Biochemist: The target is a DUF3168 domain-containing protein from an unclassified Arthrobacter, possibly just one domain of it: MSAQDTLLAMVKAAIPSVTVYDGIITDKEDSLPARYAVLYAPPGLAVAGDVGVTATGRHYDWSITFVAAAPDVHNAAELRWQVQWAQQRVRDYLTARKLTVGGQKIEHVHAELPGRDEQIPARVVLYASDKYRALT

The starting design is a 76-residue minibinder: DRLRDALRAALRRILPGDEDLIDEILRELERDPSGTFPVVIRVGGETREAILKIKIFRDRDGNLSDNERYRIFLNN

The predicted pose of the binder on its target:
Amino acid sequence: MSAQDTLLAMVKAAIPSVTVYDGIITDKEDSLPARYAVLYAPPGLAVAGDVGVTATGRHYDWSITFVAAAPDVHNAAELRWQVQWAQQRVRDYLTARKLTVGGQKIEHVHAELPGRDEQIPARVVLYASDKYRALT
Amino acid sequence: DRLRDALRAALRRILPGDEDLIDEILRELERDPSGTFPVVIRVGGETREAILKIKIFRDRDGNLSDNERYRIFLNN
């Protein structure tokens, strides 16, 4: 199981009631769940040492975007709460864990405050991104 | 540009070997951060027409460029 597969499984385990996509949203835009997250784990490999060179640990930097949507603005405070709840759940879950055996605990770098997606005028969509880092 | 590198990596997962098309998509997204692109993909060894939608969001906290702030929709 790759480090990227492990990370996706951890995020899904932290918020099992929220759909988590692996970088690419494979559902139609008008059929998206009301609550979802997208994991942006880059496909790049950490630089690995070869034989006779001290192996360097892998650096993983990633982000997670959390989305909550409703048909009207009436529920904006509830959507903000739902986004922030998911941000906190994933933060609590990931920072208690390591990405790899022998690595360091996952670091939470930044949490964006939820804001409205102005590119979707027909619905109220709030989203926020968090950044994470791990040295394996 | 970290966003450009991240998008290129994601597009290579969808369109392996189509570097000219990926370059064209990235150029168009520099002009318009929301784009719709008809593409041909491989699913199970078969080619299939699909619609690729890409939306780029700016950092609302005032921090410059979070290179992972995009959504890619693939509809086939």
């Amino acid at each position: 199981m790759s480090a990227q597969d492990t990370l996706l499984a951890m995020v899904k385990a932290a918020i099992p009631s929220v759909t988590v996509y692996d970088g690419i949203i494979t559902d139609k835009e008008d059929s998206l769940p009301a609550r979802y997250a997208v994991l942006y784990a880059p496909p790049g490999l950490a630089v690995a040492g070869d034989v006779g060179v001290t192996a360097t640990g892998r650096h993983y930097d990633w982000s997670i975007t959390f989305v909550a949507a409703a048909p009207d603005v009436h529920n904006a405070a509830e959507l903000r709460w739902q986004v922030q709840w998911a941000q906190q759940r994933v933060r609590d879950y990931l920072t208690a864990r390591k990405l790899t055996v022998g690595g360091q605990k996952i670091e939470h770098v930044h949490a964006e405050l939820p804001g409205r997606d102005e590119q979707i005028p027909a619905r109220v969509v709030l989203y926020a991104s968090d950044k994470y880092r791990a040295l394996t | 540009d970290r966003l450009r590198d991240a998008l290129r990596a994601a597009l290579r997962r969808i369109l392996p070997g189509d570097e000219d098309l990926i370059d064209e998509i990235l150029r168009e997204l520099e002009r318009d951060p929301s784009g719709t692109f008809p593409v041909v993909i491989r699913v199970g060894g078969e080619t299939r027409e699909a619609i690729l939608k890409i939306k780029i969001f700016r950092d609302r906290d005032g921090n410059l460029s979070d290179n992972e702030r995009y959504r890619i929709f693939l509809n086939n």

Which site are we looking at?

Structural biologist: It takes in the target's stretch from D22 to E29, strand residues such as Y40, S63 and Y127, and an acid-rich loop from E112 to I120. Every structure and outcome here comes from a prediction, and none from an experiment. Residues belong to the binder unless we assign them to the target.

Biochemist: What happens with R13K in the first helix and D61E in a loop?

Structural biologist: The starting design has no reliable placement on the target, so neither original residue has known partners. The variant scores below the start. It cannot be placed either, leaving no contacts to explain why.

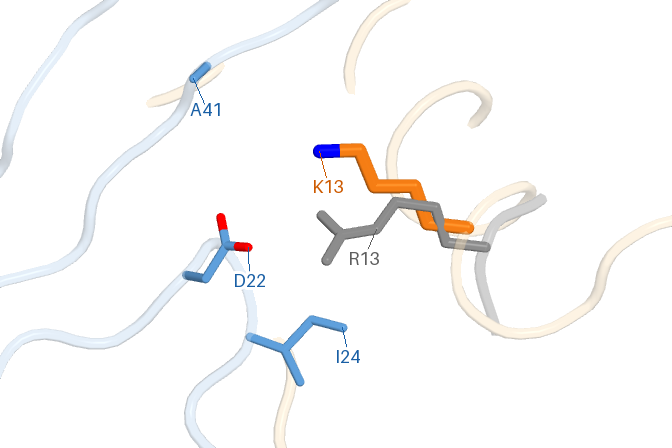
R13K near target D22, I24 and A41, with the old side chain gray, the new one orange and target residues blue. In every panel, a dashed line is a polar contact in that particular model; the text goes by what most predictions agree on, which may be fewer bonds.

Biochemist: And the loop substitutions D59E and R69H?

Structural biologist: Again there are no original contacts to go on. Computed binding stays about level and the pose remains uncertain, so we keep the start.

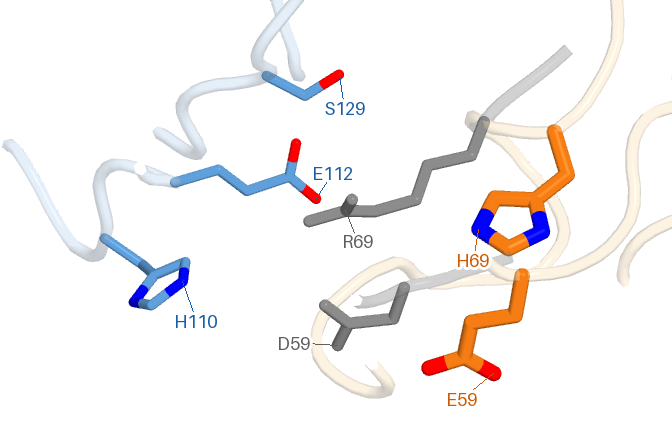
R69H and D59E with target H110, E112 and S129.

Biochemist: What about S65A in a loop, with L74Y in the third strand?

Structural biologist: Neither S65 nor L74 has an established partner. This variant is expected to be a weaker binder than the start, and without a trustworthy pose the cause is unclear.

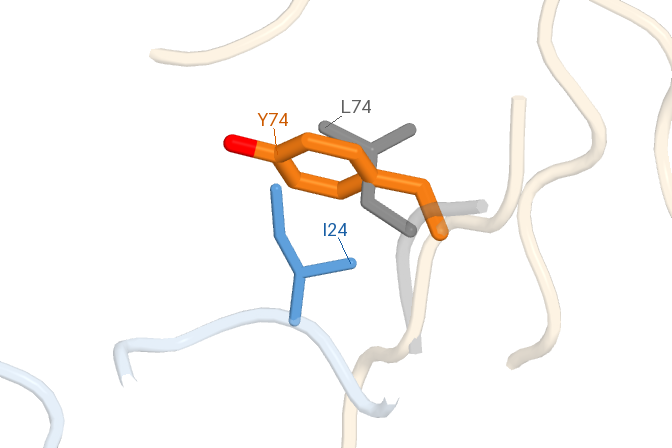
L74Y beside target I24, with the old binder laid onto the new pose.

Biochemist: Suppose we combine F57I, D66G and E68V in the loops with R71H in the third strand.

Structural biologist: Their original contacts are likewise unknown. Computed binding goes down, and there is still no dependable pose to interpret.

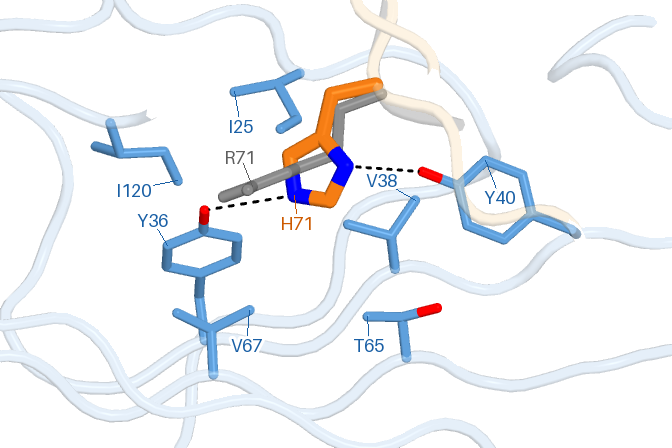
R71H among target I25, Y36, Y40 and V67.

Biochemist: How do A10Q, K55R, Y70F and N76Q fare?

Structural biologist: They alter the first helix, second strand, third strand and tail of the still unplaced start. The modelled interface improves greatly, making this the best design so far. There is now a confident pose: Q10 and F70 rest against target Y40, F70 hydrogen-bonds to it through the backbone, and R55 forms a salt bridge with target E29. Q76 has no lasting contact. Packing around a tyrosine and pairing with an acid could both anchor the binder, but no single substitution can take the credit.

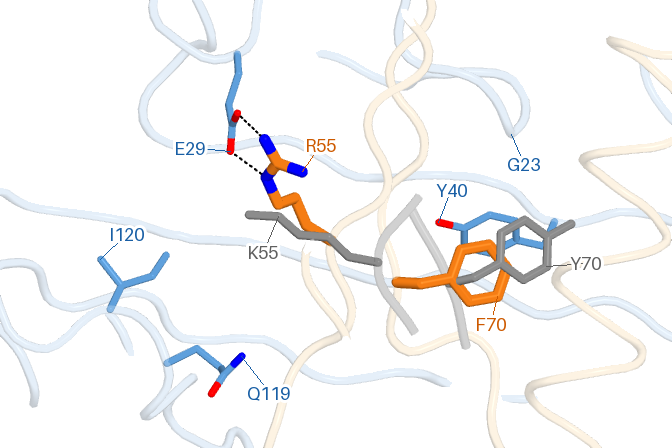
K55R and Y70F with target E29, Y40, Q119 and I120.

Biochemist: Building on that, what do I72V and L74A do?

Structural biologist: I72 and L74, in the third strand, both make backbone-to-backbone hydrogen bonds with target I25. The variant scores far below the best design so far, and its pose becomes uncertain. Valine and alanine can make those same bonds, so perhaps the larger side chains help hold the strand in position.

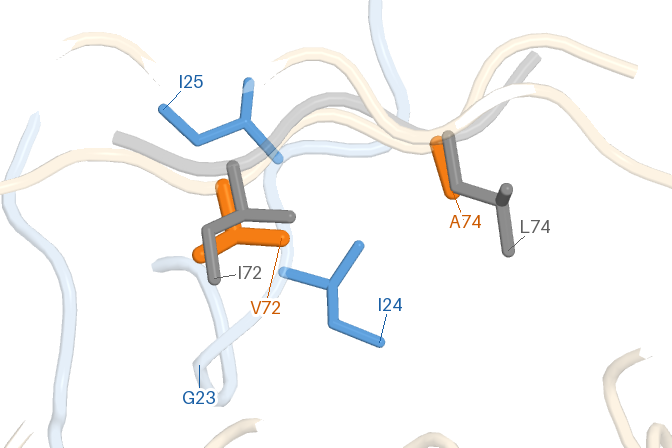
I72V and L74A beside target G23, I24 and I25.

Biochemist: What about R13I with F70L?

Structural biologist: R13 makes a salt bridge with target D22 and a hydrogen bond to its backbone, while F70 lies against target Y40. Computed binding drops sharply, and no reliable pose remains. Isoleucine cannot pair with an acid and leucine lacks an aromatic face; either loss might matter.

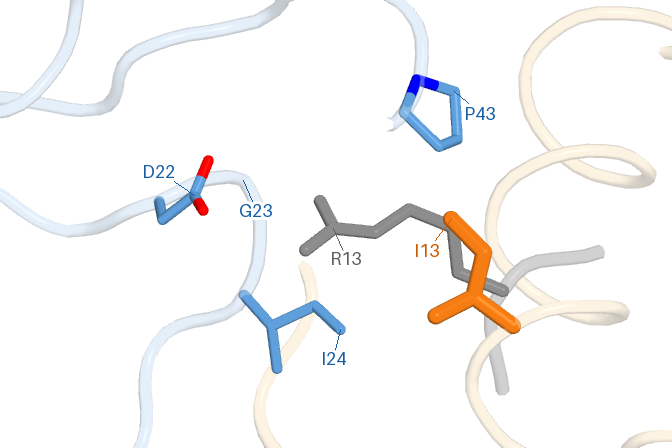
R13I with target D22, G23, I24 and P43.

Biochemist: And E68D with L74I?

Structural biologist: E68 touches target Y40, hydrogen-bonds with target S63 and T65, and pairs with target K131. L74 has its backbone bond to target I25. The modelled interface deteriorates. D68 retains those partners except T65, and I74 keeps the backbone bond while adding packing on target I24. However, R55 stops packing against target E29, and N75 loses target T26 and K28. A branched isoleucine may shift the strand's end, though that is only an inference.

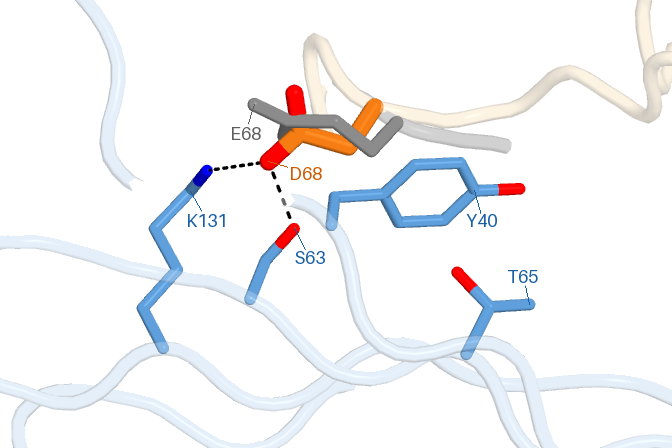
E68D with target Y40, S63, T65 and K131.

Biochemist: How does P33T go with F70A?

Structural biologist: P33, in a loop, only grazes target Q119, whereas F70 packs against target Y40. This is expected to be a much weaker binder, and it cannot be placed with confidence. Both variants that remove the ring at 70 have lost the pose, which suggests it matters, though each carried another substitution.

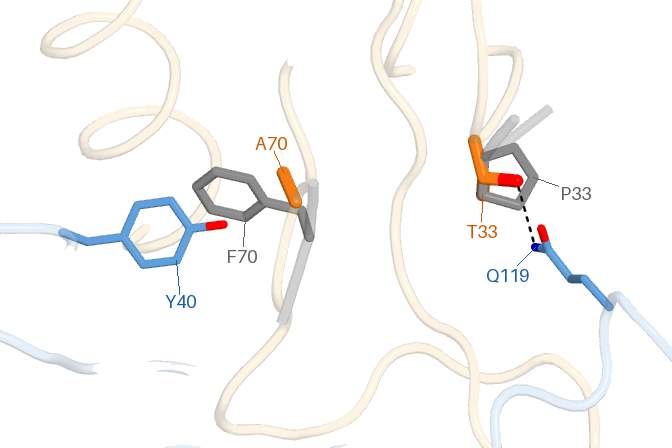
F70A and P33T with target Y40 and Q119.

Biochemist: Take R13T, I14L, F57M and R71I together.

Structural biologist: R13 pairs with target D22, and its helix neighbor I14 touches target I24. F57 rests on target D117 and Y127, while R71 lies against target I25 and Y36, hydrogen-bonding to the latter. Computed binding goes down steeply, with no dependable pose. Losing the salt bridge at 13 is one possible cause among several.

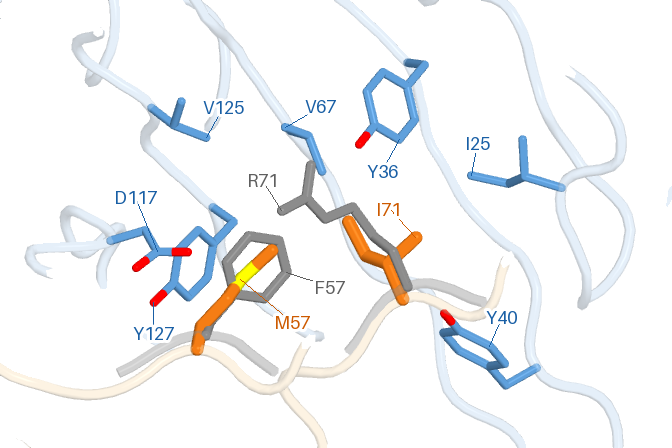
R71I and F57M with target I25, Y36, D117 and Y127.

Biochemist: What comes of F57L and N75E?

Structural biologist: F57 has that packing on target D117 and Y127. N75, in the third strand, touches target K28 and hydrogen-bonds to the backbone of target T26. The variant scores above the best design so far and replaces it. L57 only brushes target D117 and Q119. E75 stays against target K28 and bonds to the backbone of target E29, despite their like charges. K53 gains a salt bridge with target E29, while Q10, R55 and R58 lose some packing. The new polar contacts may outweigh those losses.

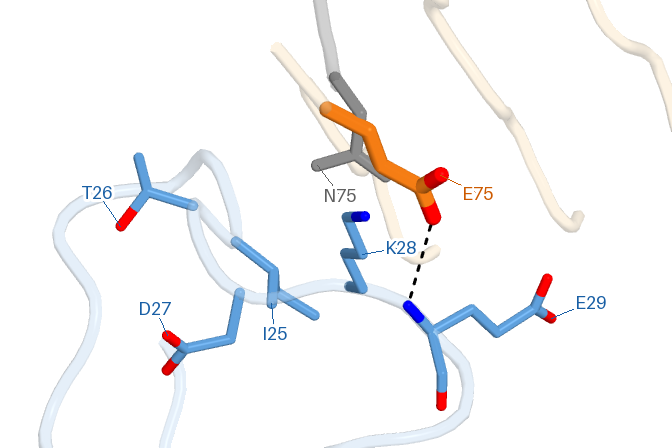
N75E beside target T26, K28 and E29.

Biochemist: From there, what about S34V and R71L?

Structural biologist: S34, in the first strand, has no steady partner; R71 packs on target I25 and hydrogen-bonds to target Y36. Computed binding is essentially unchanged, and neither substitution is kept. V34 skims target Q119, L71 still covers target I25, and Q10, R55 and L57 gain packing. The arginine's hydrogen bond seems dispensable, or else is compensated for.

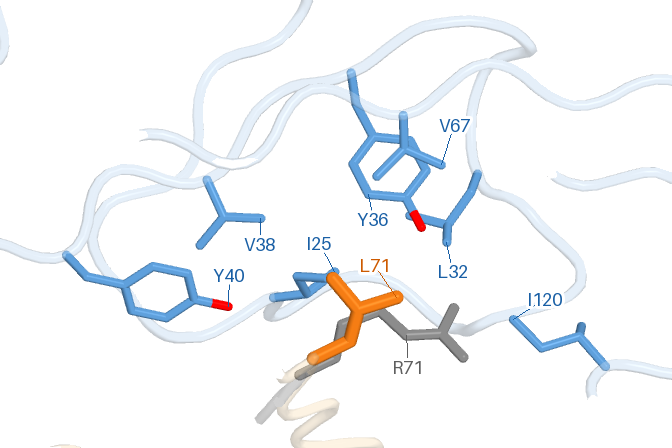
R71L among target I25, L32, Y36 and Y40.

Biochemist: And K53D with F73R?

Structural biologist: K53, in the second strand, pairs with target E29. F73, in the third, lies across target I25, E29 and L32. The modelled interface deteriorates badly, leaving no reliable pose. Aspartate would face another acid, and arginine would bring charge onto a largely hydrophobic patch, so both are plausible causes.

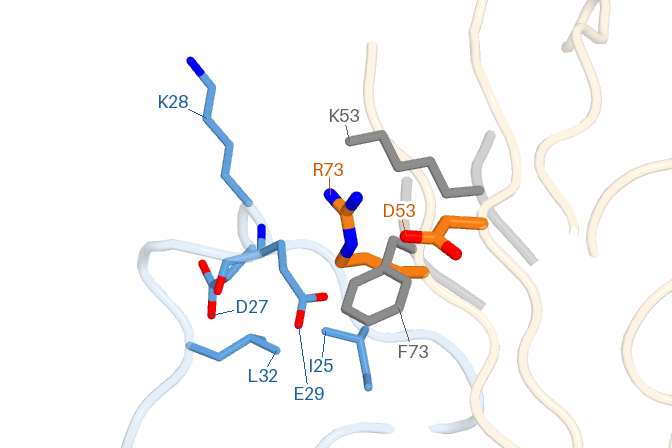
F73R and K53D with target I25, E29 and L32.

Biochemist: What of R2Q, E68D, F73M and L74E?

Structural biologist: R2, in the first helix, sits near the like-charged target K131. E68 contacts target Y40 and S63, F73 covers the same patch as before, and L74 bonds to the backbone of target I25. The variant scores far below the best design so far, and its placement is uncertain. An acid at 74 may suit the neighborhood of target I24 poorly, but the effects cannot be separated.

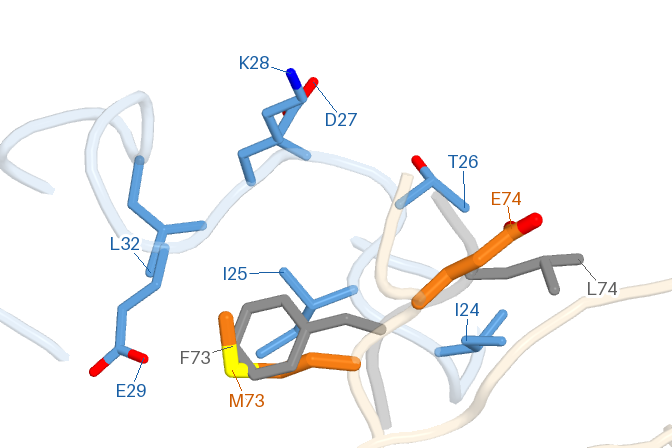
F73M and L74E with target I24, I25, E29 and L32.

Biochemist: Suppose E68D comes with F70Y.

Structural biologist: E68 and F70 both pack on target Y40, with E68 also hydrogen-bonding to target S63. Computed binding goes up, and both substitutions carry forward. Y70, the starting residue restored, keeps phenylalanine's packing and backbone bond. D68 reaches target Y40, S63, S129 and K131, although R69 loses target Y127. The shorter acid may fit this polar cluster well. Since E68D also appeared in poorer variants, either its companions hurt there or its value depends on context.

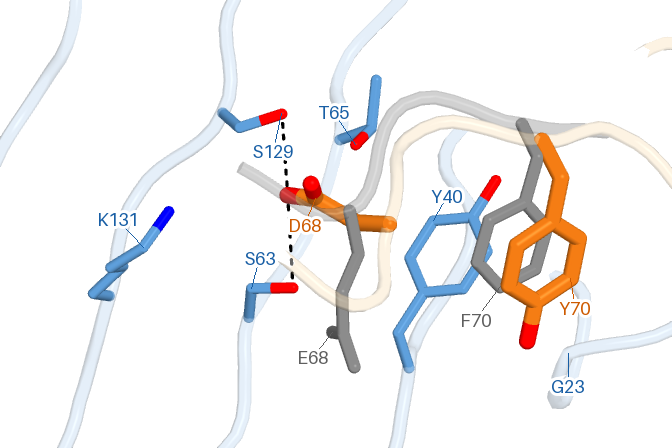
E68D and F70Y with target Y40, S63, S129 and K131.

Biochemist: How about D5L and F73L?

Structural biologist: D5, in the first helix, makes no lasting contact, while F73 spans target I25, E29 and L32. This is expected to be a stronger binder and becomes the best design so far. L5 has no steady partner either, and L73 retains target I25 and E29. R55 trades its salt bridge with target E29 for one with target D117 and packs on target I120. R58 gains a backbone bond to target Q119, while R71 leaves target I25. The smaller leucine might let the binder settle toward the target's acidic loop, or L5 might stabilize its helix.

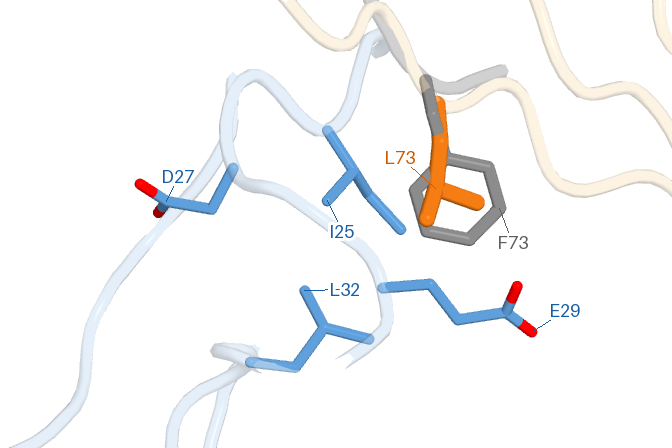
F73L with target I25, D27, E29 and L32.

Biochemist: What happens with K53H and R60G?

Structural biologist: K53 pairs with target E29. R60, in a loop, forms a salt bridge with target E112, and both packs against target G115 and Y127 and bonds to their backbones. Computed binding falls a long way. Neither new residue holds a steady contact, and I56 and R58 lose target Q119, although R71 picks up target I25 and E29. Glycine and a mostly neutral histidine probably cannot replace long cations on this acidic surface.

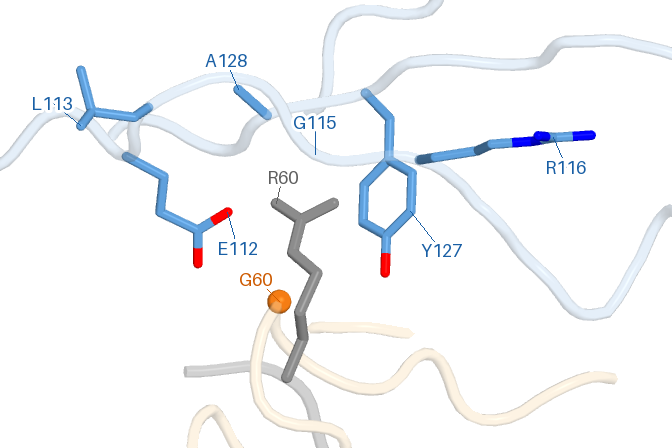
R60G with target E112, G115 and Y127.

Biochemist: And L57S with D68I?

Structural biologist: L57 now rests on target Y127. D68 touches target Y40 and hydrogen-bonds to target S63 and S129. The variant is expected to be a far weaker binder and has no trustworthy pose. Serine offers little packing surface and isoleucine's side chain cannot hydrogen-bond, so each may be mismatched.

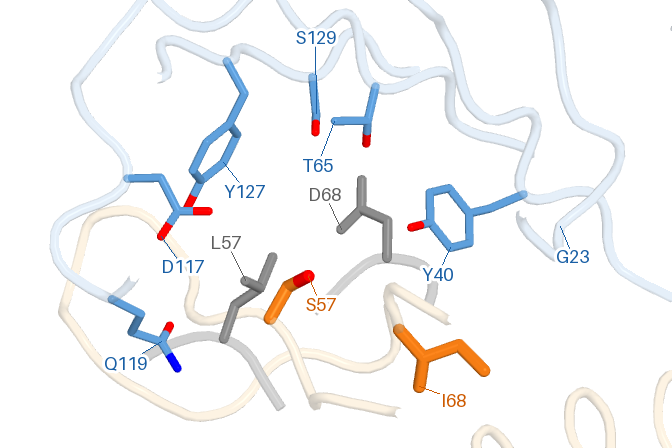
D68I and L57S with target Y40, Y127 and S129, the variant laid onto the earlier design's pose.

Biochemist: What do I14L and N63K do?

Structural biologist: I14 packs on target I24, and N63, in a loop, just grazes target E112. The modelled interface deteriorates severely. Both replacements keep those contacts, while R13 loses its packing on target I24 and I72 gains it. These small shifts do not explain so large a drop.

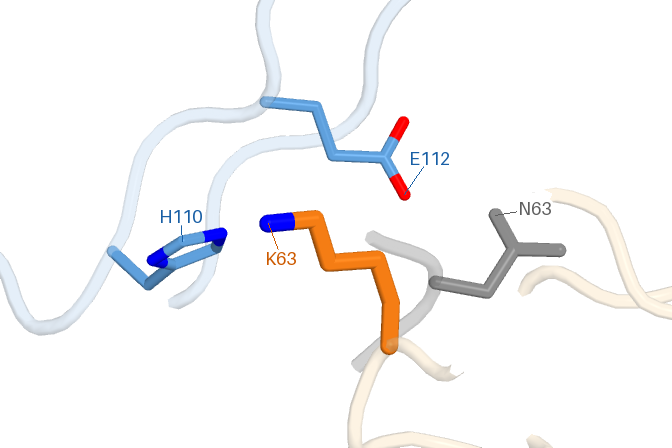
N63K near target H110 and E112.

Biochemist: Which design comes out best overall?

Structural biologist: The one produced by D5L and F73L, which has a confident pose and scores far above the start. It also carries A10Q, K55R, F57L, E68D, N75E and N76Q: DRLRLALRAQLRRILPGDEDLIDEILRELERDPSGTFPVVIRVGGETREAILKIRILRDRDGNLSDNDRYRILLEQ

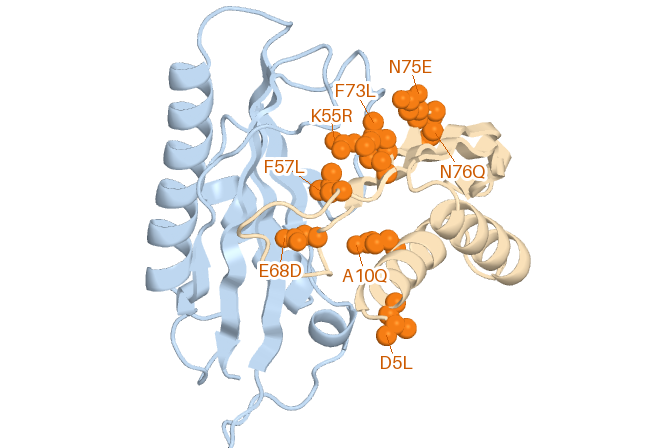
The whole final complex, target pale blue and binder pale orange, with side chains that differ from the start as orange spheres.

Biochemist: So what does this target want from a binder?

Structural biologist: The predictions favor a strand whose backbone pairs with target I25 through I72 and L74, with leucine at 73 packing alongside and E75 against target K28. They favor an aromatic ring at 70 against target Y40, an acid at 68 by target S63 and S129, and hydrophobic side chains at 14 and 57, best seen as I14 on target I24 and L57 on target Y127. Long positive side chains meet the target's acids: R13 with D22, K53 with E29, R55 with D117 and R60 with E112. The backbone at 56 and 58 holds target Q119.

Because the substitutions came in groups, individual assignments remain tentative. Still, the predictions argue against removing the positive charges at 13, 53 and 60, losing the ring at 70, making 68 hydrophobic, shrinking 72 and 74, or putting charge at 73 or 74.